# Fitting an antibody to a charged helical surface

How does an antibody grip a surface made largely of charged side chains and exposed backbone, groups that water already solvates well? That was the problem posed by this site on a putative quinol monooxygenase from Xanthobacter.

The target: MSAAPLTVIAIITAKEGQEAALRALQEKLVVETRAEDGCLRYELNQSLDDGRILIFVEIWETEEKWRAHIDGGALANFAAAGGRELIAERVIHRMALVA

The starting antibody Fv: VH: EVQLVQSGAEVKKPGDSLKISCKGSGYTSDLQIDGWVRQKPGKGLEWMGIIFFNSGSKRYSPSSLGQVSISVDKSISTAYLQWSSLKASDTAMYYCARVEIIKREGRYVLYFAYWGQGTLVTVSS VL: QSVLTQPPSVSAAPGQKVTISCSGSNSKFEEQYVSWYQQLPETAPKLLIYENNKRPSGIPDRFSGSKSGTSATLGITGLQTGDEADYYCGTFDGNRFRAVFGTGTKVTVL

Computed backbone of the complex, before any changes:
């Protein structure tokens, strides 16, 4: 009997004028992350109301798999490419499925 | 021009370990994806897994999961397929391939664009 | 489970046309792109067609591909003795990063 999958919502606000550059790096991150062990869903969404807001909707088999992703090569590549320097704000929510 | 050169043929016994290699040259990208495909004698192509060369992210086929290990050495542009204990049923031709990925209308198109020459692995008692 | 079904063999005289079908058994096949591979005797496979119907550089236009619904087709016109080979269709799911090859078709030139 396994624990319920973990949902993660990551709300990322790009620095003004950096939306396209950040999104390009995040799209590469999506591709590499979808191949990681335990990744069940990894989707990037851009707000239609404010294009600086880029939200990941993630589902992982377990929290341990998500923590491995945090220390994994896909995010390391994103950081090495300067992705973190394009971000103004980041809020991460680990979520329990309610319904 | 992408070129994939694989290590030479291997004759092994059941229980032996083995690591075969695939060295790439030519065009590379930050999303380089290498795959492994096997072909048992007289049979068709069977996908085994892929690895993102630069991040180490990897995905195995169900039949390969837990049976083989895929890895890379970025310093020498080489991908590996490795067994800890070979079985007679592992006798096959093993191909490495470069996977190309392109985006079309929110979907990804992937295919095995370039292939190595193959490594024949024979496992017999 | 995921199986791409091809006829085991097809044959025709030089100069004729052959077609090779590739059928998927589930609804995901309808959303997927098909690629085709040629494997000449005792050689590695080679990409012939990607994205259902596109030819890489160096592949002559007598090789063509199409896809409709649950079926994809490789066409070879002007059949030559050098076309005698095994042909495989394939899909590669970009969401789960899983690939499947077809059962393979042997083309014989009479």
């Amino acid at each position: 009997m396994s624990a319920a999958p973990l949902t993660v919502i990551a709300i990322i606000t790009a620095k003004e004028g950096q939306e396209a550059a950040l999104r390009a790096l995040q799209e590469k991150l999506v591709v590499e992350t979808r191949a990681e062990d335990g990744c069940l869903r990894y989707e990037l969404n851009q707000s239609l109301d404010d294009g600086r807001i880029l939200i990941f909707v993630e589902i992982w088999e377990t929290e341990e798999k998500w923590r491995a992703h945090i220390d994994g090569g896909a995010l390391a590549n994103f950081a090495a490419a300067g992705g973190r320097e394009l971000i103004a704000e980041r809020v991460i929510h680990r979520m329990a499925l309610v319904a | 021009e992408v070129q994939l050169v694989q290590s030479g043929a291997e004759v092994k016994k059941p229980g032996d370990s083995l690591k075969i290699s695939c060295k790439g040259s030519g065009y590379t990208s930050d999303l380089q994806i290498d795959g492994w495909v096997r072909q048992k004698p007289g049979k068709g192509l069977e996908w085994m897994g892929i690895i993102f060369f630069n991040s180490g992210s990897k995905r195995y086929s169900p039949s390969s999961l837990g049976q083989v290990s895929i890895s890379v050495d970025k310093s020498i542009s080489t991908a590996y397929l490795q067994w800890s204990s070979l079985k007679a049923s592992d006798t096959a031709m093993y191909y490495c391939a470069r996977v190309e990925i392109i985006k079309r209308e929110g979907r990804y198109v992937l295919y095995f664009a370039y292939w190595g020459q193959g490594t024949l692995v024979t496992v017999s008692s | 489970q995921s199986v791409l079904t091809q006829p085991p063999s097809v044959s025709a005289a030089p100069g004729q046309k052959v077609t090779i079908s590739c059928s998927g058994s589930n609804s995901k096949f309808e959303e997927q792109y098909v690629s085709w591979y040629q494997q000449l005797p005792e050689t590695a496979p080679k990409l012939l067609i990607y994205e259902n119907n596109k030819r890489p550089s160096g592949i002559p236009d007598r090789f063509s591909g199409s896809k409709s619904g649950t079926s994809a087709t490789l066409g070879i016109t002007g059949l030559q003795t050098g076309d005698e080979a095994d042909y495989y269709c394939g899909t590669f799911d970009g969401n789960r990063f899983r690939a499947v090859f077809g059962t393979g078709t042997k083309v014989t030139v009479l």

The structures and every effect on binding came from computational prediction, and nothing was measured. Numbering is sequential along each chain. Binder residues carry VH or VL, and all others belong to the target. Each step began from the current lead, initially the starting Fv.

## Step 1: VH R59F

VH R59F was predicted to be strongly deleterious. The arginine had hydrogen-bonded to the backbone of target R34 and rested against A35. With phenylalanine, the antibody could not be placed reliably, perhaps because the ring offered no hydrogen-bond donor.

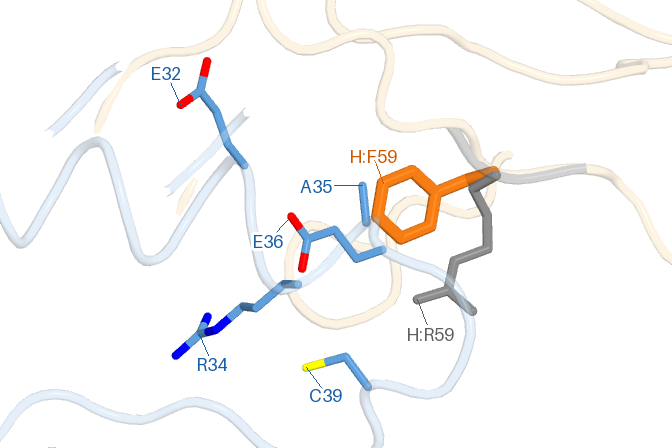
VH R59F overlaid on the earlier pose near target R34, A35 and E36, with the old side chain gray, the new one orange and target residues blue. In every panel, a dashed line is a polar contact in that particular model; the text goes by what most predictions agree on, which may be fewer bonds.

## Step 2: VL N95R and VL F97M

Together, VL N95R and VL F97M came out far ahead in the prediction and gave the new lead. VL 95 traded a hydrogen bond to target R34 for a salt bridge with E43. The methionine covered V31, R34 and A35, as phenylalanine had, while VH L31 gained contact with V31. Either charge pairing or a more pliable side chain could have helped.

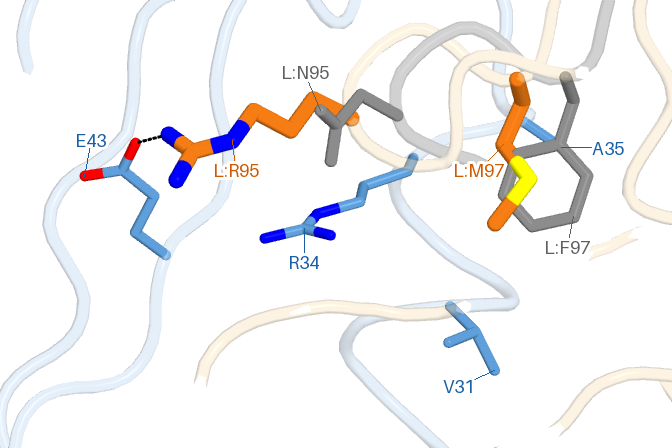
VL N95R and VL F97M with target V31, R34, A35 and E43.

## Step 3: VH G106P

With VH G106P, the modelled interface improved, and the mutation was carried forward. Neither residue held a steady contact with the target, but neighboring VH E105 gained a salt bridge to R23. Proline restricts the backbone, so it may have held CDR-H3 in a useful shape.

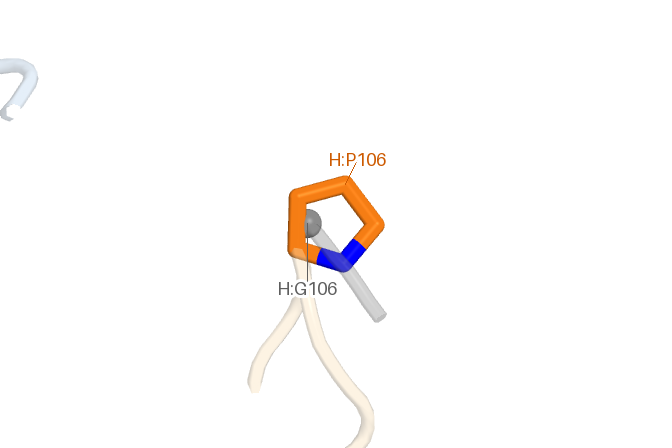
VH G106P, with no target residue close enough to draw.

## Step 4: VL R96K

VL R96K was predicted to be neutral, and the current lead stood. Arginine had only grazed target R34, whereas lysine hydrogen-bonded to the backbone of L40. That bond may have done little more than replace one to water.

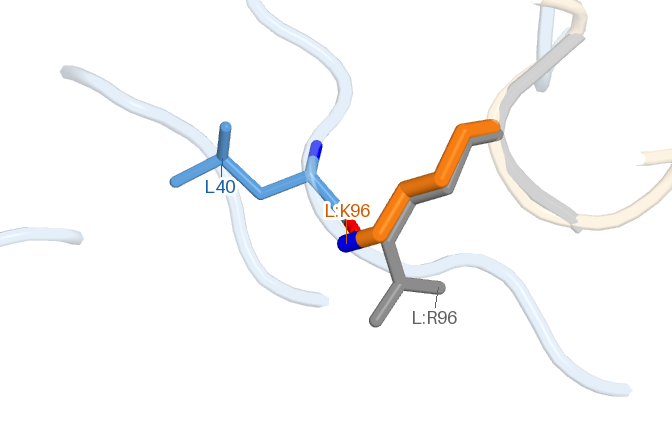
VL R96K beside target L40.

## Step 5: VH S55R

The calculation strongly disfavored VH S55R. Serine had nestled against target E32 and G73. Arginine made a salt bridge with E32 and a backbone hydrogen bond to N77. However, VH S57 and VH R59 lost their bonds to the backbone of E32 and E36, respectively, and VH D30 stopped packing against K28. The larger residue probably displaced its neighbors.

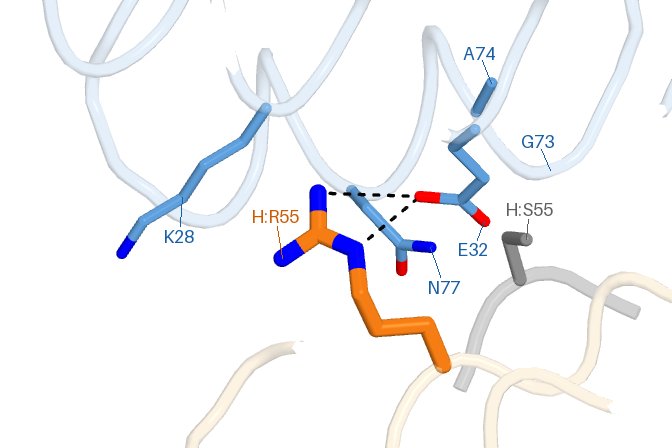
VH S55R among target K28, E32, G73 and N77.

## Step 6: VL M97F

The reversion VL M97F was expected to reduce affinity sharply. Both side chains lay against target V31, R34 and A35, so the contacts alone did not explain it. This step did isolate the methionine's importance, and its flexibility may have allowed a closer fit than a rigid ring.

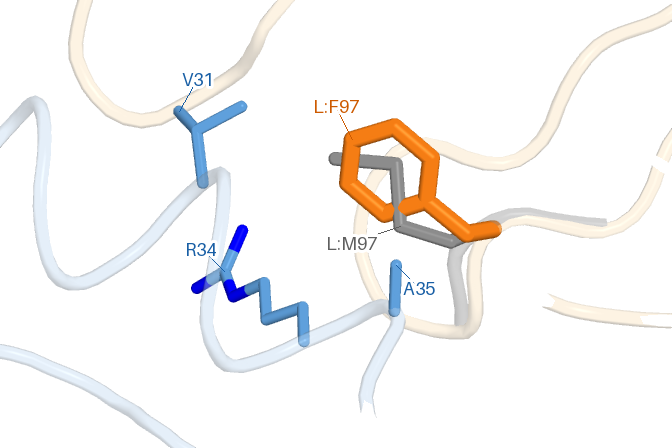
VL M97F against target V31, R34 and A35.

## Step 7: VH S55Q and VH E105L

Combining VH S55Q with VH E105L left the design far behind in the prediction, without a dependable binding geometry. Glutamine added bulk where serine had met target E32 and G73, and leucine removed the charge that had paired with R23. Either could have been responsible.

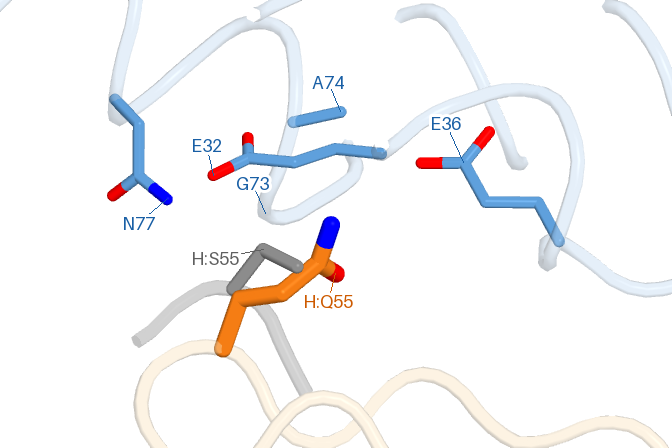
VH S55Q near target E32, G73 and N77.

## Step 8: VH Y108W and VL R95K

With VH Y108W and VL R95K, the modelled interface deteriorated. Tryptophan kept tyrosine's contact with target V31 and also reached E27, while lysine gave up the E43 salt bridge and merely brushed R34. VH E105 now lay near E27, a possible repulsion. The effects of the two mutations could not be separated.

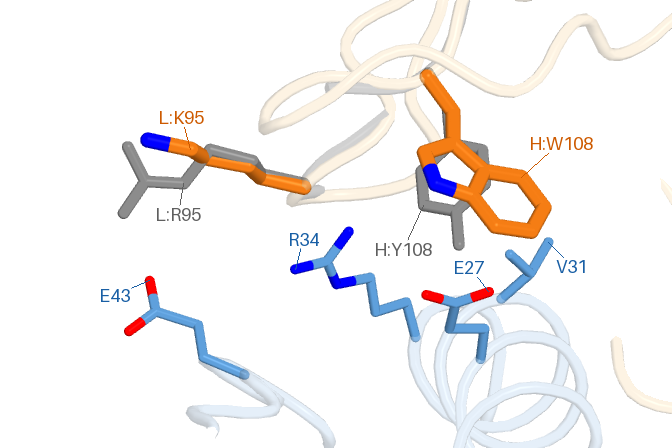
VH Y108W and VL R95K with target E27, V31, R34 and E43.

## Step 9: VH N54D

VH N54D came out level in the prediction and was not kept. Asparagine had skimmed target N77, whereas aspartate sat near the similarly charged E32. VH D30 lost its packing and salt bridge with K28, and VH S55 gained contact with A74. These changes may have been minor, or may have offset each other.

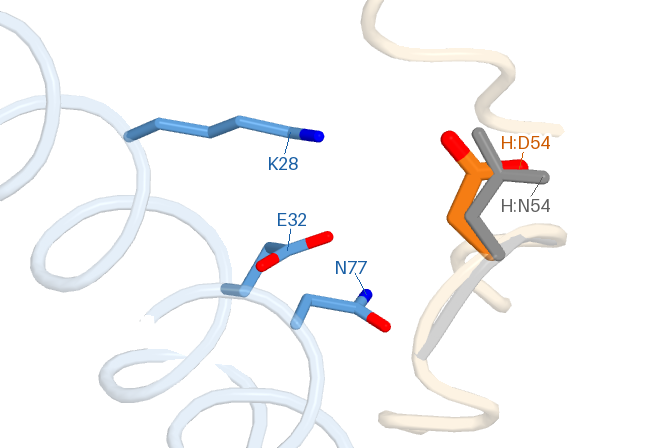
VH N54D near target K28, E32 and N77.

## Step 10: VH S57V and VH Y108N

The pair VH S57V and VH Y108N was heavily disfavored by the calculation, and no trustworthy docked arrangement emerged. Valine lacked the hydroxyl with which serine could bond to the backbone of target E32, and asparagine removed the ring that had covered V31. Either loss, or crowding by the branched valine, might have mattered.

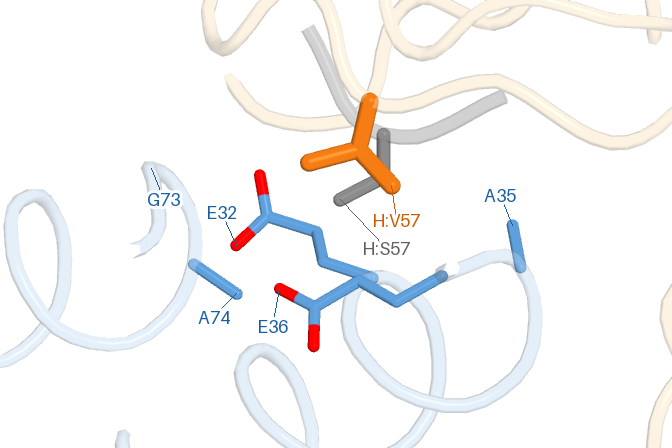
VH S57V overlaid on the earlier pose, near target E32, A35 and E36.

## Step 11: VH S55R and VL R95F

VH S55R with VL R95F was predicted to be highly deleterious. Phenylalanine leaned on target R34, and the E43 salt bridge was gone. VH R55 again paired with E32, while VH S57 and VH R59 lost bonds to the backbone of E32 and C39, respectively. VH S55R alone had been enough for a large setback.

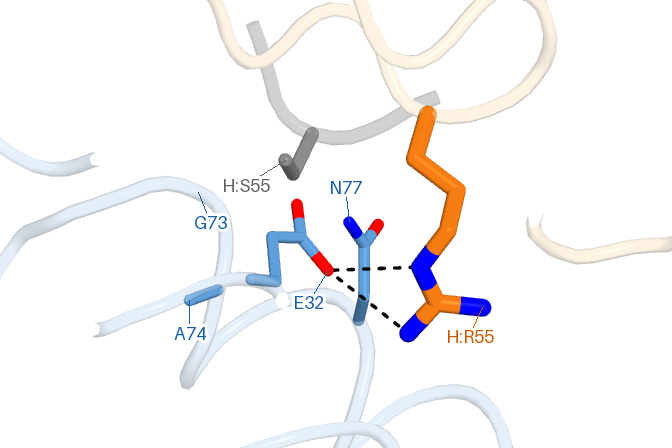
VH S55R beside target E32, G73, A74 and N77.

## Step 12: VH S57A

VH S57A was expected to leave affinity about unchanged, so serine stayed. Alanine gave up the hydrogen bond to the backbone of target E32, but kept contact with A35 and added E36. That bond was apparently dispensable, at least with a small replacement.

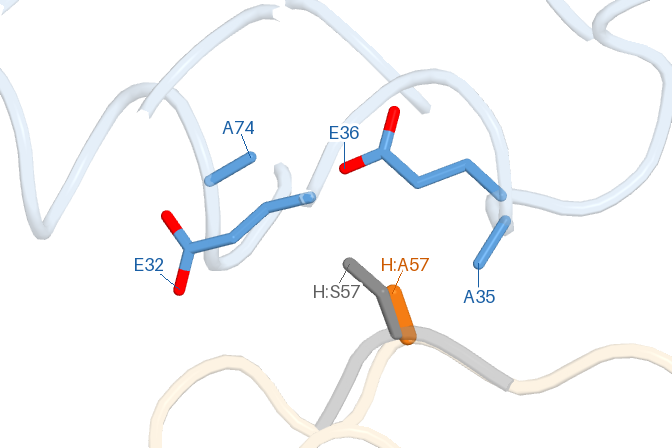
VH S57A with target E32, A35 and E36.

## Step 13: VL R95N

The reversion VL R95N was predicted to be neutral, and the current lead kept its arginine. Asparagine exchanged the salt bridge with target E43 for a hydrogen bond to R34. Arginine had also sat near the positive R41, which may have cancelled its advantage. Taken with step 6, this pointed to VL F97M as the source of the gain in step 2.

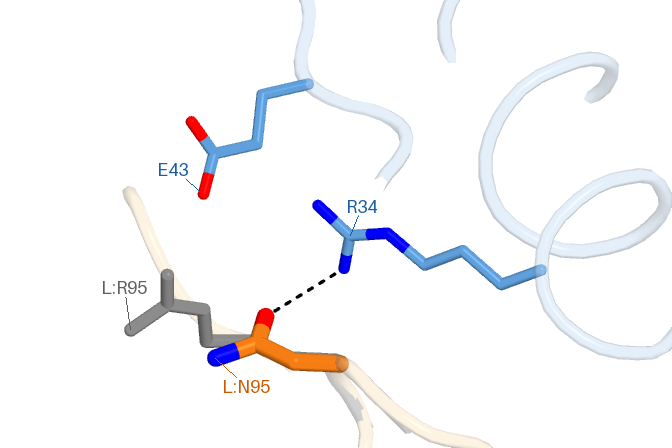
VL R95N with target R34 and E43.

## Step 14: VH R59L

VH R59L came out behind in the prediction. In the current lead, arginine hydrogen-bonded to the backbone of target R34, E36 and C39. Leucine kept only the packing against A35, and a new main-chain bond between VH K58 and A35 apparently did not compensate. As with phenylalanine, losing the donor groups was the likely cost.

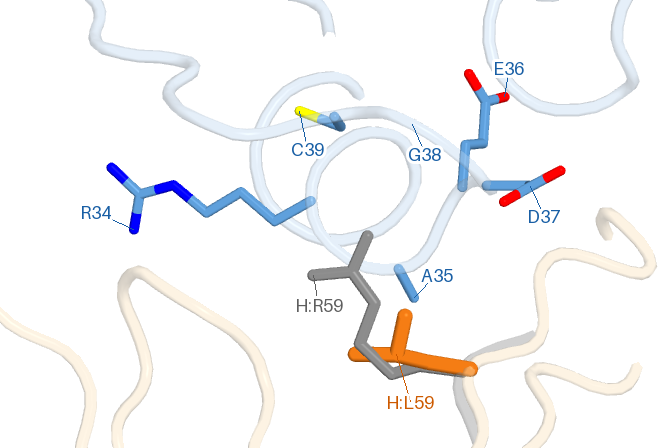
VH R59L beside target R34, A35, E36 and C39.

## Step 15: VL R96H

The calculation was indifferent to VL R96H, which was not adopted. Histidine made only glancing contact with target R34 and L40, much as arginine had with R34. Like the lysine variant, it suggested a peripheral position.

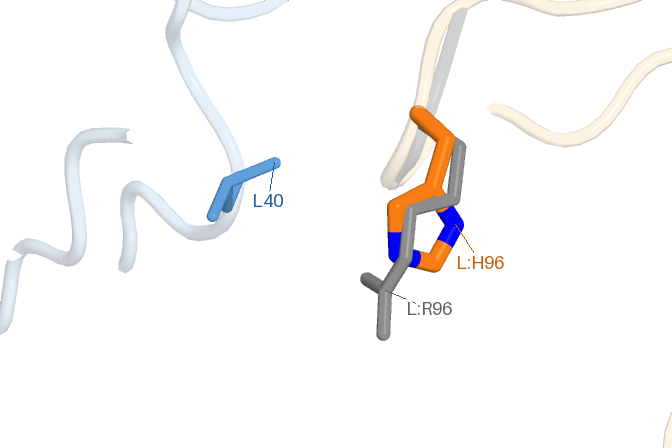
VL R96H near target L40.

## Step 16: VH S55R and VL R95S

Under VH S55R and VL R95S, the modelled interface deteriorated greatly. VL 95 lost its salt bridge with target E43 and scarcely reached R34. VH R55 paired with E32, but VH D30 and VH L31 lost their packing against K28 and E32, respectively. New hydrogen bonds elsewhere brought no rescue, and crowding at VH 55 remained the likeliest cause.

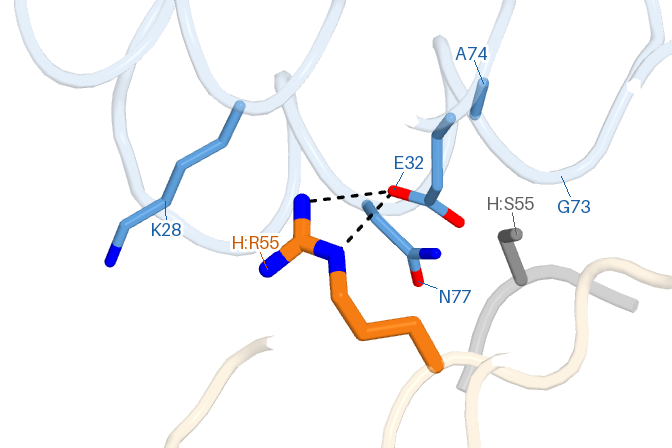
VH S55R with target K28, E32, G73 and N77.

## Step 17: VL M97L

VL M97L was expected to reduce affinity substantially. Leucine still touched target R34 and A35 but no longer reached V31. Phenylalanine had reached V31 and also fared poorly, so the preference probably reflected methionine's combination of length and an unbranched, flexible shape.

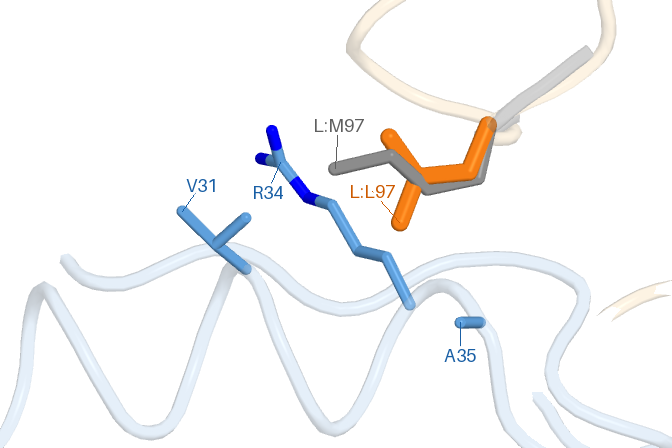
VL M97L with target V31, R34 and A35.

## The design with VL N95R, VL F97M and VH G106P

The best design was the lead from step 3, which came out far ahead of the starting Fv in the prediction and had a confidently modelled interface.

Its sequence: VH: EVQLVQSGAEVKKPGDSLKISCKGSGYTSDLQIDGWVRQKPGKGLEWMGIIFFNSGSKRYSPSSLGQVSISVDKSISTAYLQWSSLKASDTAMYYCARVEIIKREPRYVLYFAYWGQGTLVTVSS VL: QSVLTQPPSVSAAPGQKVTISCSGSNSKFEEQYVSWYQQLPETAPKLLIYENNKRPSGIPDRFSGSKSGTSATLGITGLQTGDEADYYCGTFDGRRMRAVFGTGTKVTVL

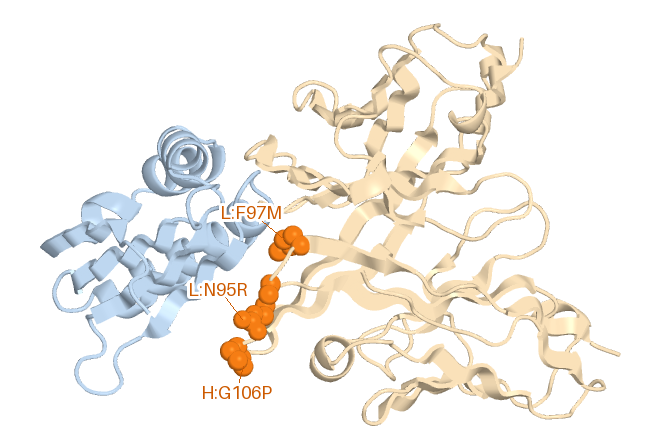
The final complex, with the target pale blue, the binder pale orange, and the VL N95R, VL F97M and VH G106P side chains as orange spheres.

So what did this target want? The predictions favored close nonpolar packing around V31 and A35, supplied by VH L31, VH F52, VH I101, VH Y108 and VL M97. Of these, only VL 97 was varied alone, and methionine was strongly preferred to phenylalanine or leucine.

They also favored arginine at VH 59 to bond with the target's backbone, a small serine at VH 55, and proline at VH 106, probably for loop shape. VH K103 and VH E105 paired with target E27 and R23, though neither was tested alone. VL 95 accepted arginine or asparagine, VH 57 accepted serine or alanine, and VH 54 and VL 96 tolerated the replacements tried.

The changes to avoid, by these predictions, were bulk at VH 55, even when it brought a salt bridge, a hydrophobic residue at VH 59, and a ring or branch at VL 97.